Substitutions in a minibinder against an Aculeata N-terminal Ras-GEF domain-containing protein

Target, the N-terminal Ras-GEF domain-containing protein from Aculeata (possibly a single domain): MALVYRDGNLVSGSLEALVQHMVPTEEYYPDRAYLFAFLLSARLFIKPHELLGEVCALCEHQQNLNGEGGKERLQRFVPRLVQLLAEWTETFPYDFRDERVMGHVRSITQKVAAVDAAARQEVSALLQNLLLRLTALERYEEGLARLATEATTEQLSQVRTNALNIRAR

Starting binder: MRIIAFPAGSSDEEFDRAVRNALSILRIYRSSDGDEEAIADFYRQLRQHFPEERIARGLRAVQ

All structures and effects on binding were computed rather than measured.

Step 1. Binder substitutions I4W+A22G+Y29W sharply reduced predicted affinity. Originally, loop residue I4 lay against target F36, T91 and F92, while in helix 1, A22 met target A37 and Y29 met target L44 and F45. The variant could not be placed reliably. The tryptophans may have been too bulky, and glycine may have destabilized the helix.

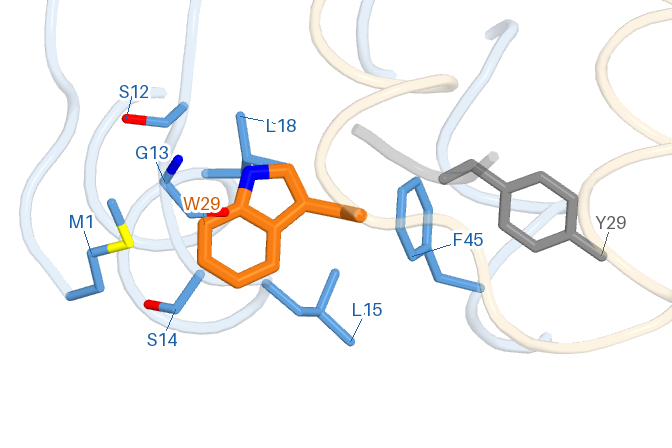
Y29W overlaid on the earlier pose near target L15, L18 and F45, with the old side chain gray, the new one orange and target residues blue. Each close-up shows one of several predicted models, with close polar atoms joined by dashes; the text goes by what most predictions agree on, which may be fewer bonds.

Step 2. I28F+L59E was far inferior to the starting design by the score. I28 in helix 1 had rested on target strand residues L10, V11 and S12, whereas L59 in helix 3 had no stable contact. No dependable binding mode emerged, possibly because the ring crowded the strand or glutamate disturbed the binder's fold.

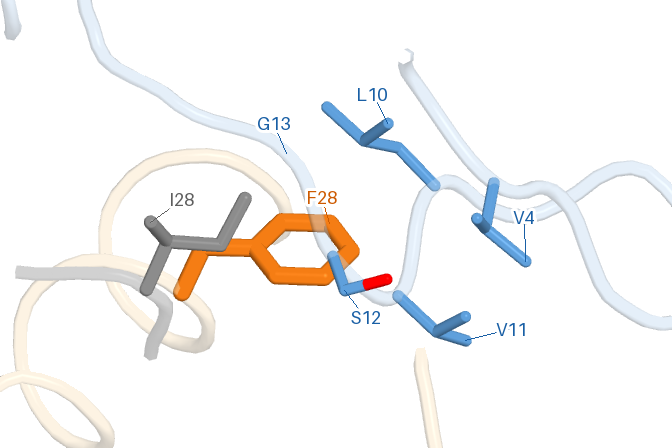
I28F overlaid on the earlier pose, beside target L10, V11 and S12.

Step 3. With L26R+I28T, predicted affinity fell steeply. The binder adopted a different pose, in which R26 in helix 1 hydrogen-bonded to the backbone of target L44, a residue the leucine had only grazed. T28 lost the target strand, and the new bond apparently did not compensate for that nonpolar packing.

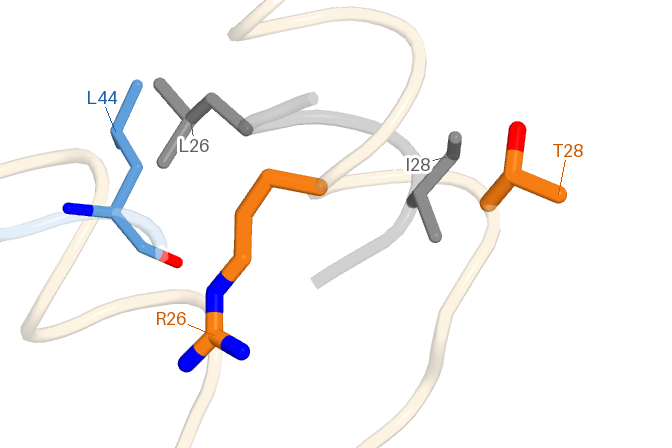
L26R+I28T near target L44, with the old binder overlaid on the new pose.

Step 4. E14D+N21I+Y29I, all in helix 1, greatly reduced predicted binding. Position 14 stayed peripheral, and I21 added target A33 and A37 to the asparagine's contact with Y34. I29 kept target F45 but lost L44, so removing the aromatic ring may have outweighed the added packing.

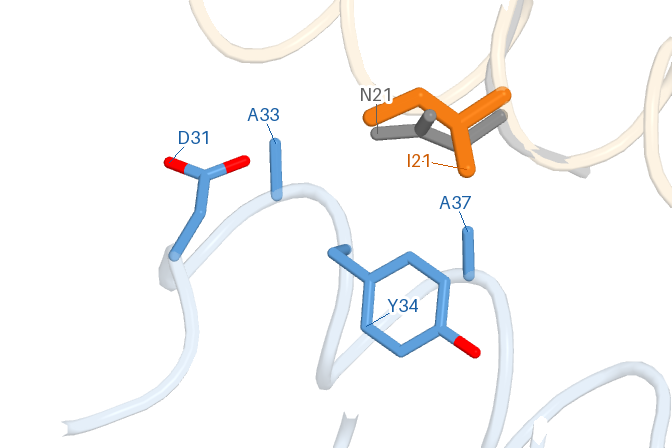
N21I with target D31, A33, Y34 and A37.

Step 5. M1L+L46T was expected to reduce affinity severely. Terminal M1 had no persistent contact, and L46 in helix 2 only brushed target L40, yet the variant had no reliable pose. These contacts did not explain the loss, although threonine might have weakened the helix.

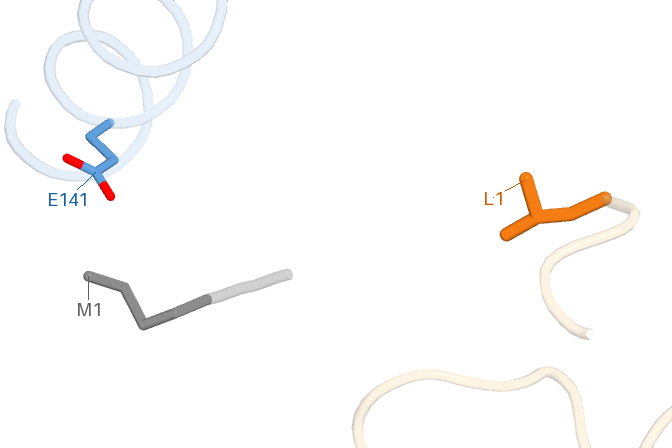
M1L overlaid on the earlier pose, near target E141.

Step 6. For R20D+S24W+I25Q in helix 1, predicted affinity dropped sharply. In a different pose, position 20 lost a marginal contact with target N9, and position 24 lost its hydrogen bond to the target L10 backbone. I25 had nestled among target L18, F38, S41 and F45, but Q25 reached only F45. A polar amide probably suited this largely hydrophobic pocket poorly.

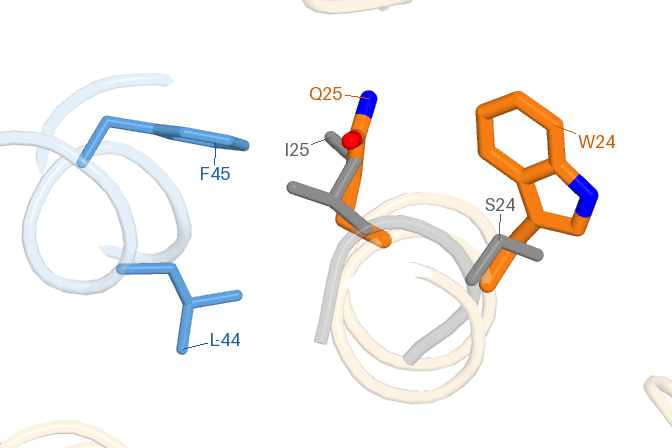
S24W+I25Q near target L44 and F45, with the old binder overlaid on the new pose.

Step 7. I4Y+Q45E proved far inferior by the score. Loop residue I4 had contacted target F36, T91 and F92, and Q45 in helix 2 had skimmed target L40 and R43. The variant's placement was uncertain. As in step 1, an aromatic ring may have fitted position 4 badly, but neither step isolated it.

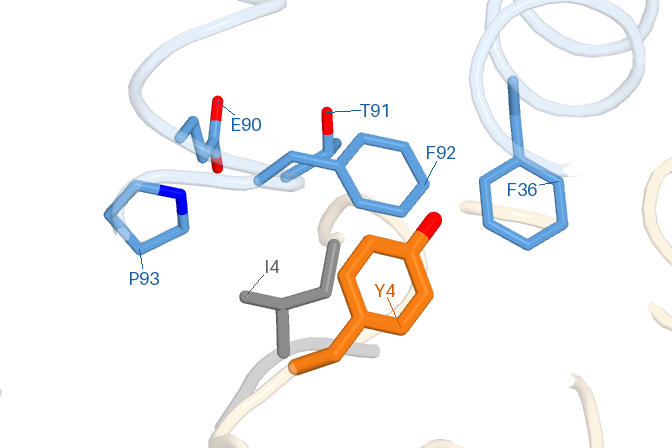
I4Y with target F36, T91, F92 and P93.

Step 8. Predicted binding was much reduced by I4R+E14Q+R17Y. The pose shifted, R4 left the isoleucine's hydrophobic patch, and Q14 lost faint contacts with target R32 and A33. Also in helix 1, neutral Y17 could not replace the arginine's salt bridge to target D31. Either the patch or the bridge could have mattered.

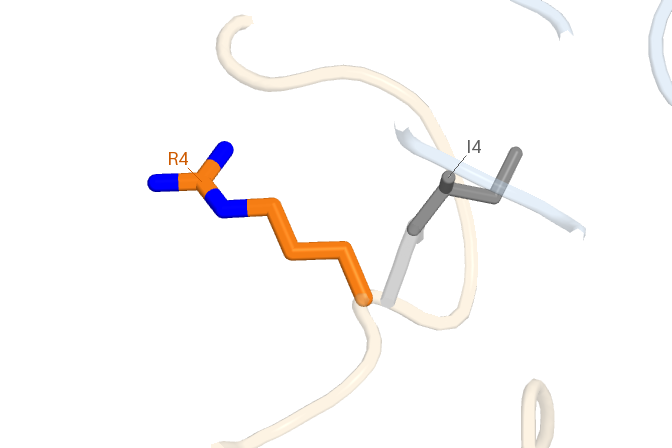
I4R, with the old binder overlaid on the new pose.

Step 9. A5E+R20T+Q45F caused a large fall in predicted affinity. The original residues, in the N-terminal loop, helix 1 and helix 2, had only grazed target F36, N9 and the L40/R43 pair, respectively. With no trustworthy pose for the variant, the cause remained unclear.

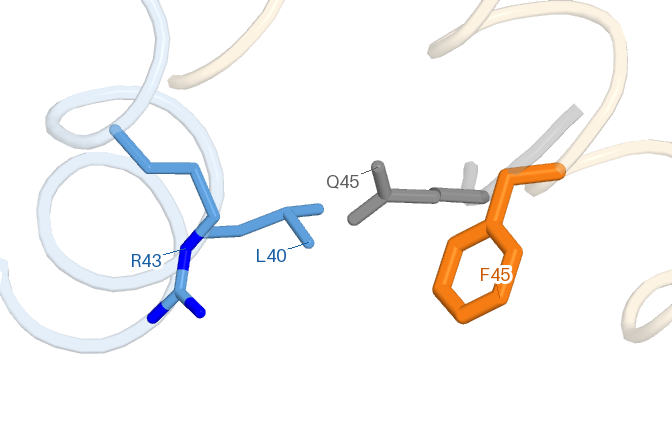
Q45F overlaid on the earlier pose, beside target L40 and R43.

Step 10. S10M+N21L+D33G improved predicted binding, and this variant replaced the starting design as the current lead. In helix 1, N21 had contacted only target Y34, whereas L21 also reached target L10 and A33, plausibly a better match for this nonpolar surface. In the loops, M10 lightly touched target R32 and A33, and position 33 still made no stable contact. The binder's A8 backbone gained a hydrogen bond to target R32. No substitution could be credited individually.

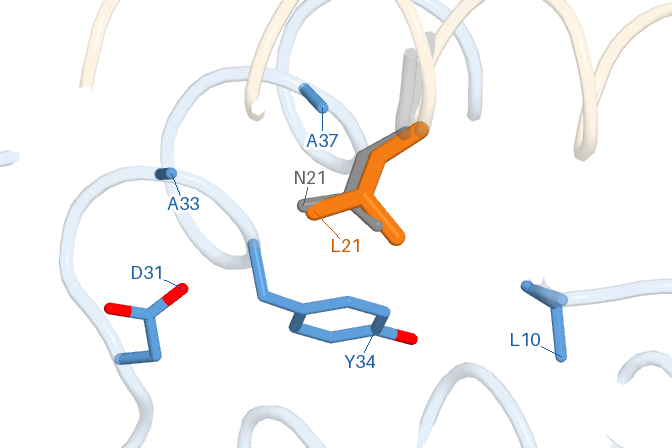
N21L with target L10, A33, Y34 and A37.

Step 11. A38E+H49F left predicted binding essentially unchanged and was not retained. In helix 2, position 38 skimmed target L44 both before and after. H49 had no stable contact in the current lead, and the more hydrophobic F49 reached target L164 without evident net benefit.

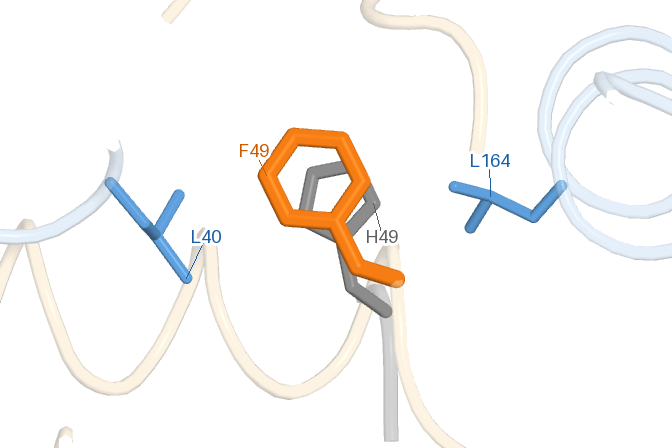
H49F with target L40 and L164.

Step 12. M1Y+S24L was inferior to the current lead by the score. Binder M1 had by now settled against target L40, but Y1 only brushed target Y140 and L144. L24 lay against target N9 and L10 but lacked the hydroxyl that had bonded to the L10 backbone. The hydrogen bond from the binder's A61 backbone to target N9 also disappeared, suggesting that added bulk was a poor exchange for polar contacts here.

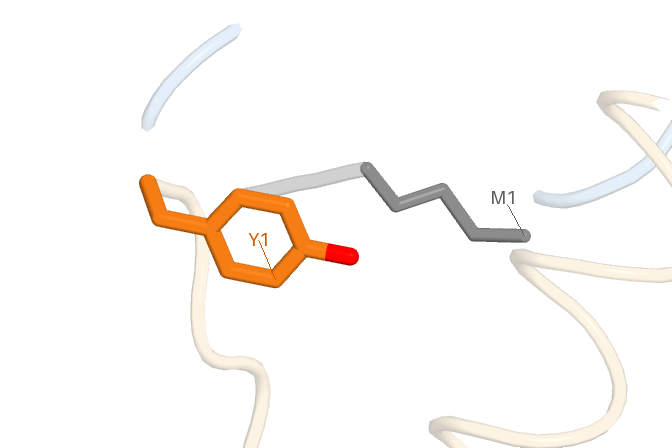
M1Y, with the old binder overlaid on the new pose.

Step 13. With S11T+S32H, predicted affinity rose, and both substitutions were carried into the current lead. Loop position 11 had no stable contact in either form, while H32 in helix 1 gained a slight contact with target G13. Binder M10 now packed against target A33. The direct contacts explained little, so the benefit may have been indirect.

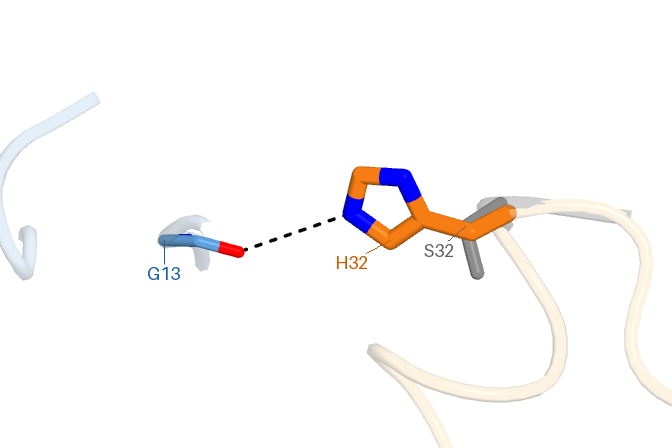
S32H with target G13.

Step 14. I4Q+F6P was expected to reduce affinity. In the current lead's N-terminal loop, I4 lay against target P93, Y94 and L137, and F6 against target F36. Q4 merely grazed target T91, and P6 kept little contact with F36. Binder M1 and R2 also lost their packing, consistent with a loop loosened by the removal of large hydrophobic side chains.

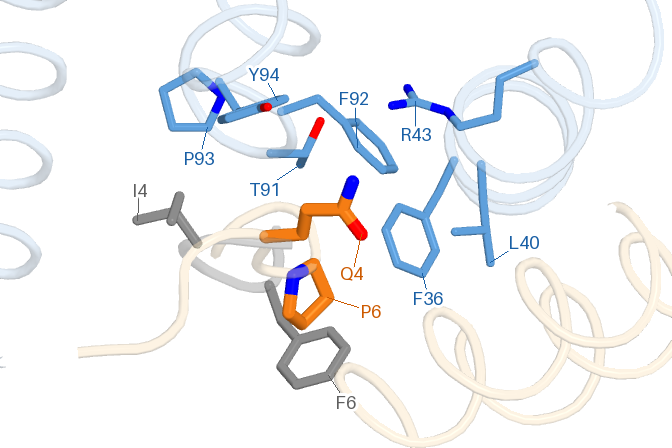
I4Q+F6P with target F36, T91, P93 and Y94.

Step 15. Predicted affinity fell steeply after I3N+A56E. Loop residue I3 had occupied a hydrophobic patch of target F36, L40 and F92, whereas polar N3 only skimmed target P93. Position 56 in helix 3 had no lasting contact either way, making I3N the likelier cause, although an effect of A56E on the fold was not excluded.

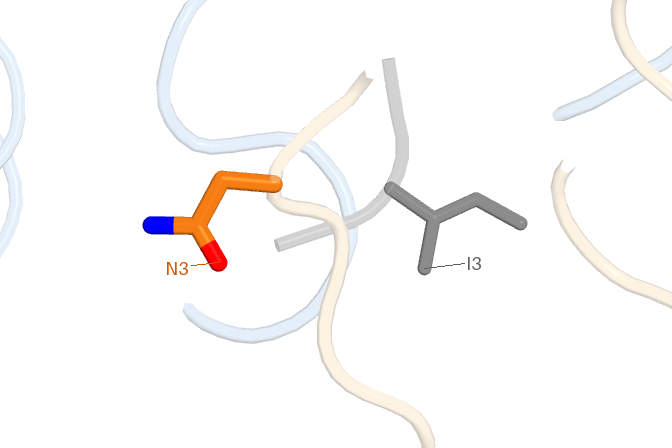
I3N, with the old binder overlaid on the new pose.

Step 16. G9Q+M10E+F42Y reduced predicted binding. In the loop, Q9 lost glycine's backbone hydrogen bond to target R32, and E10 traded packing against target R32 and A33 for a salt bridge with R32. In helix 2, Y42 kept target S41 and L44, adding L40 and a hydrogen bond to S41. The pose shifted and binder M1 and P7 lost their packing, which the new polar contacts apparently could not offset.

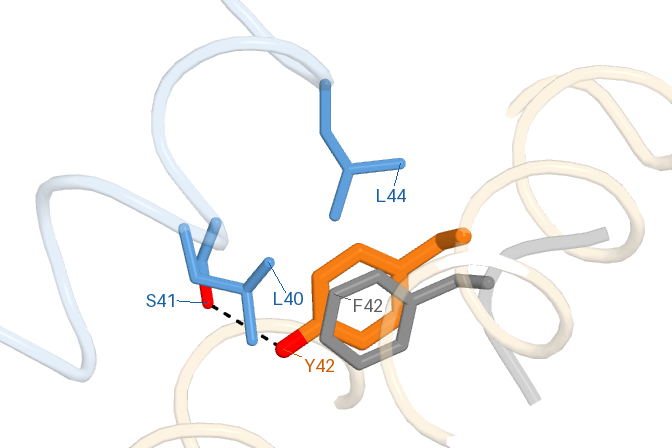
F42Y with target L40, S41 and L44.

Step 17. By the score, F6P+A38E was far inferior to the current lead. P6 retained little of the phenylalanine's contact with target F36, and position 38 stayed marginal to target L44. Binder G9 and M10 lost their hold on target R32, suggesting that proline had reshaped the loop, at a cost that new helix 1 contacts did not recover.

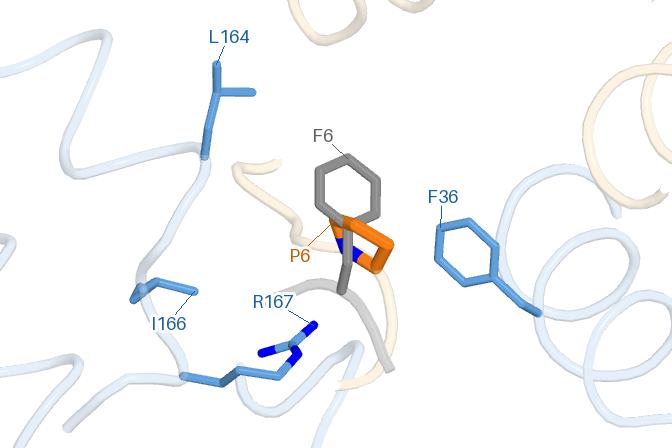
F6P with target F36, L164, I166 and R167.

Step 18. F6P+A8P greatly lowered predicted affinity. P6 no longer engaged target F36. The binder's A8 backbone had hydrogen-bonded to target R32 and E90, but P8 kept only the R32 bond, probably because proline has no amide hydrogen to donate.

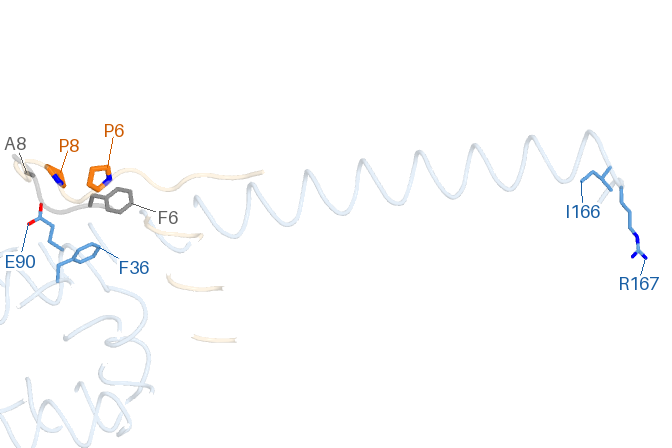
F6P+A8P with target F36, E90, I166 and R167.

Step 19. I4Q+F6P+A38E was expected to reduce affinity greatly. Q4 exchanged the isoleucine's packing for faint contacts with target T91 and F92, although P6 did rest against target F36 here. The loss exceeded that in step 14, which differed only in lacking A38E. Glutamate therefore seemed harmful in this background, though its slight contact with target L44 did not explain why.

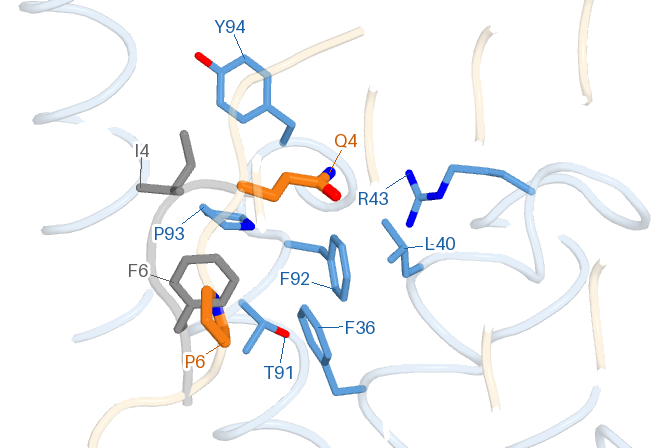
I4Q+F6P with target F36, T91, F92 and Y94.

The best design was that of step 13, which carried S10M+S11T+N21L+S32H+D33G. It was far superior to the starting design by the score, and its interface was predicted with confidence.

Final binder: MRIIAFPAGMTDEEFDRAVRLALSILRIYRSHGGDEEAIADFYRQLRQHFPEERIARGLRAVQ

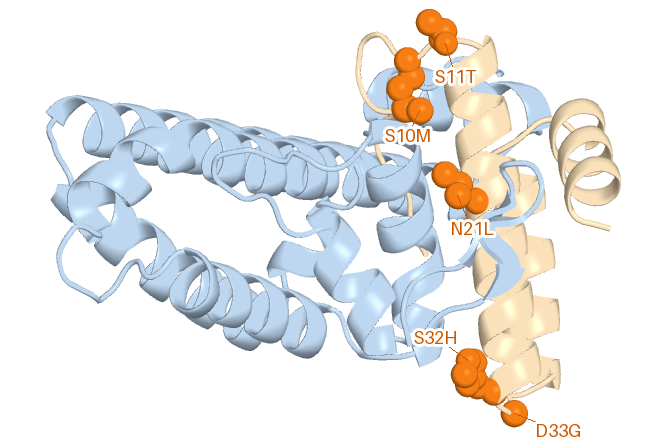
The final complex, with the target pale blue, the binder pale orange and side chains that differ from the start as orange spheres.

Overall, the predictions favored a hydrophobic face on binder helix 1: L21 against target L10, A33 and Y34, small A22 against target A37, I25 among target L18, F38 and F45, and I28 along the target strand. The binder's aromatic Y29 and F42 covered target L44. In the N-terminal loop, the preferred side chains were also nonpolar, with M1, I3 and F6 around target F36 and L40, and I4 beside target P93 and Y94. Polar anchors bordered these patches: binder E14 and R17 paired with target R32 and D31, binder S24 bonded to the target L10 backbone, and the binder's A8 and G9 backbone held target R32.

The predictions disfavored variants with polar residues at binder positions 3, 4, 25 or 28, aromatic residues at 4 or 28, bulky residues at 24, or proline at 6 or 8. Because substitutions were always combined, these preferences remained inferences, but added contacts generally did not make up for the loss of established ones.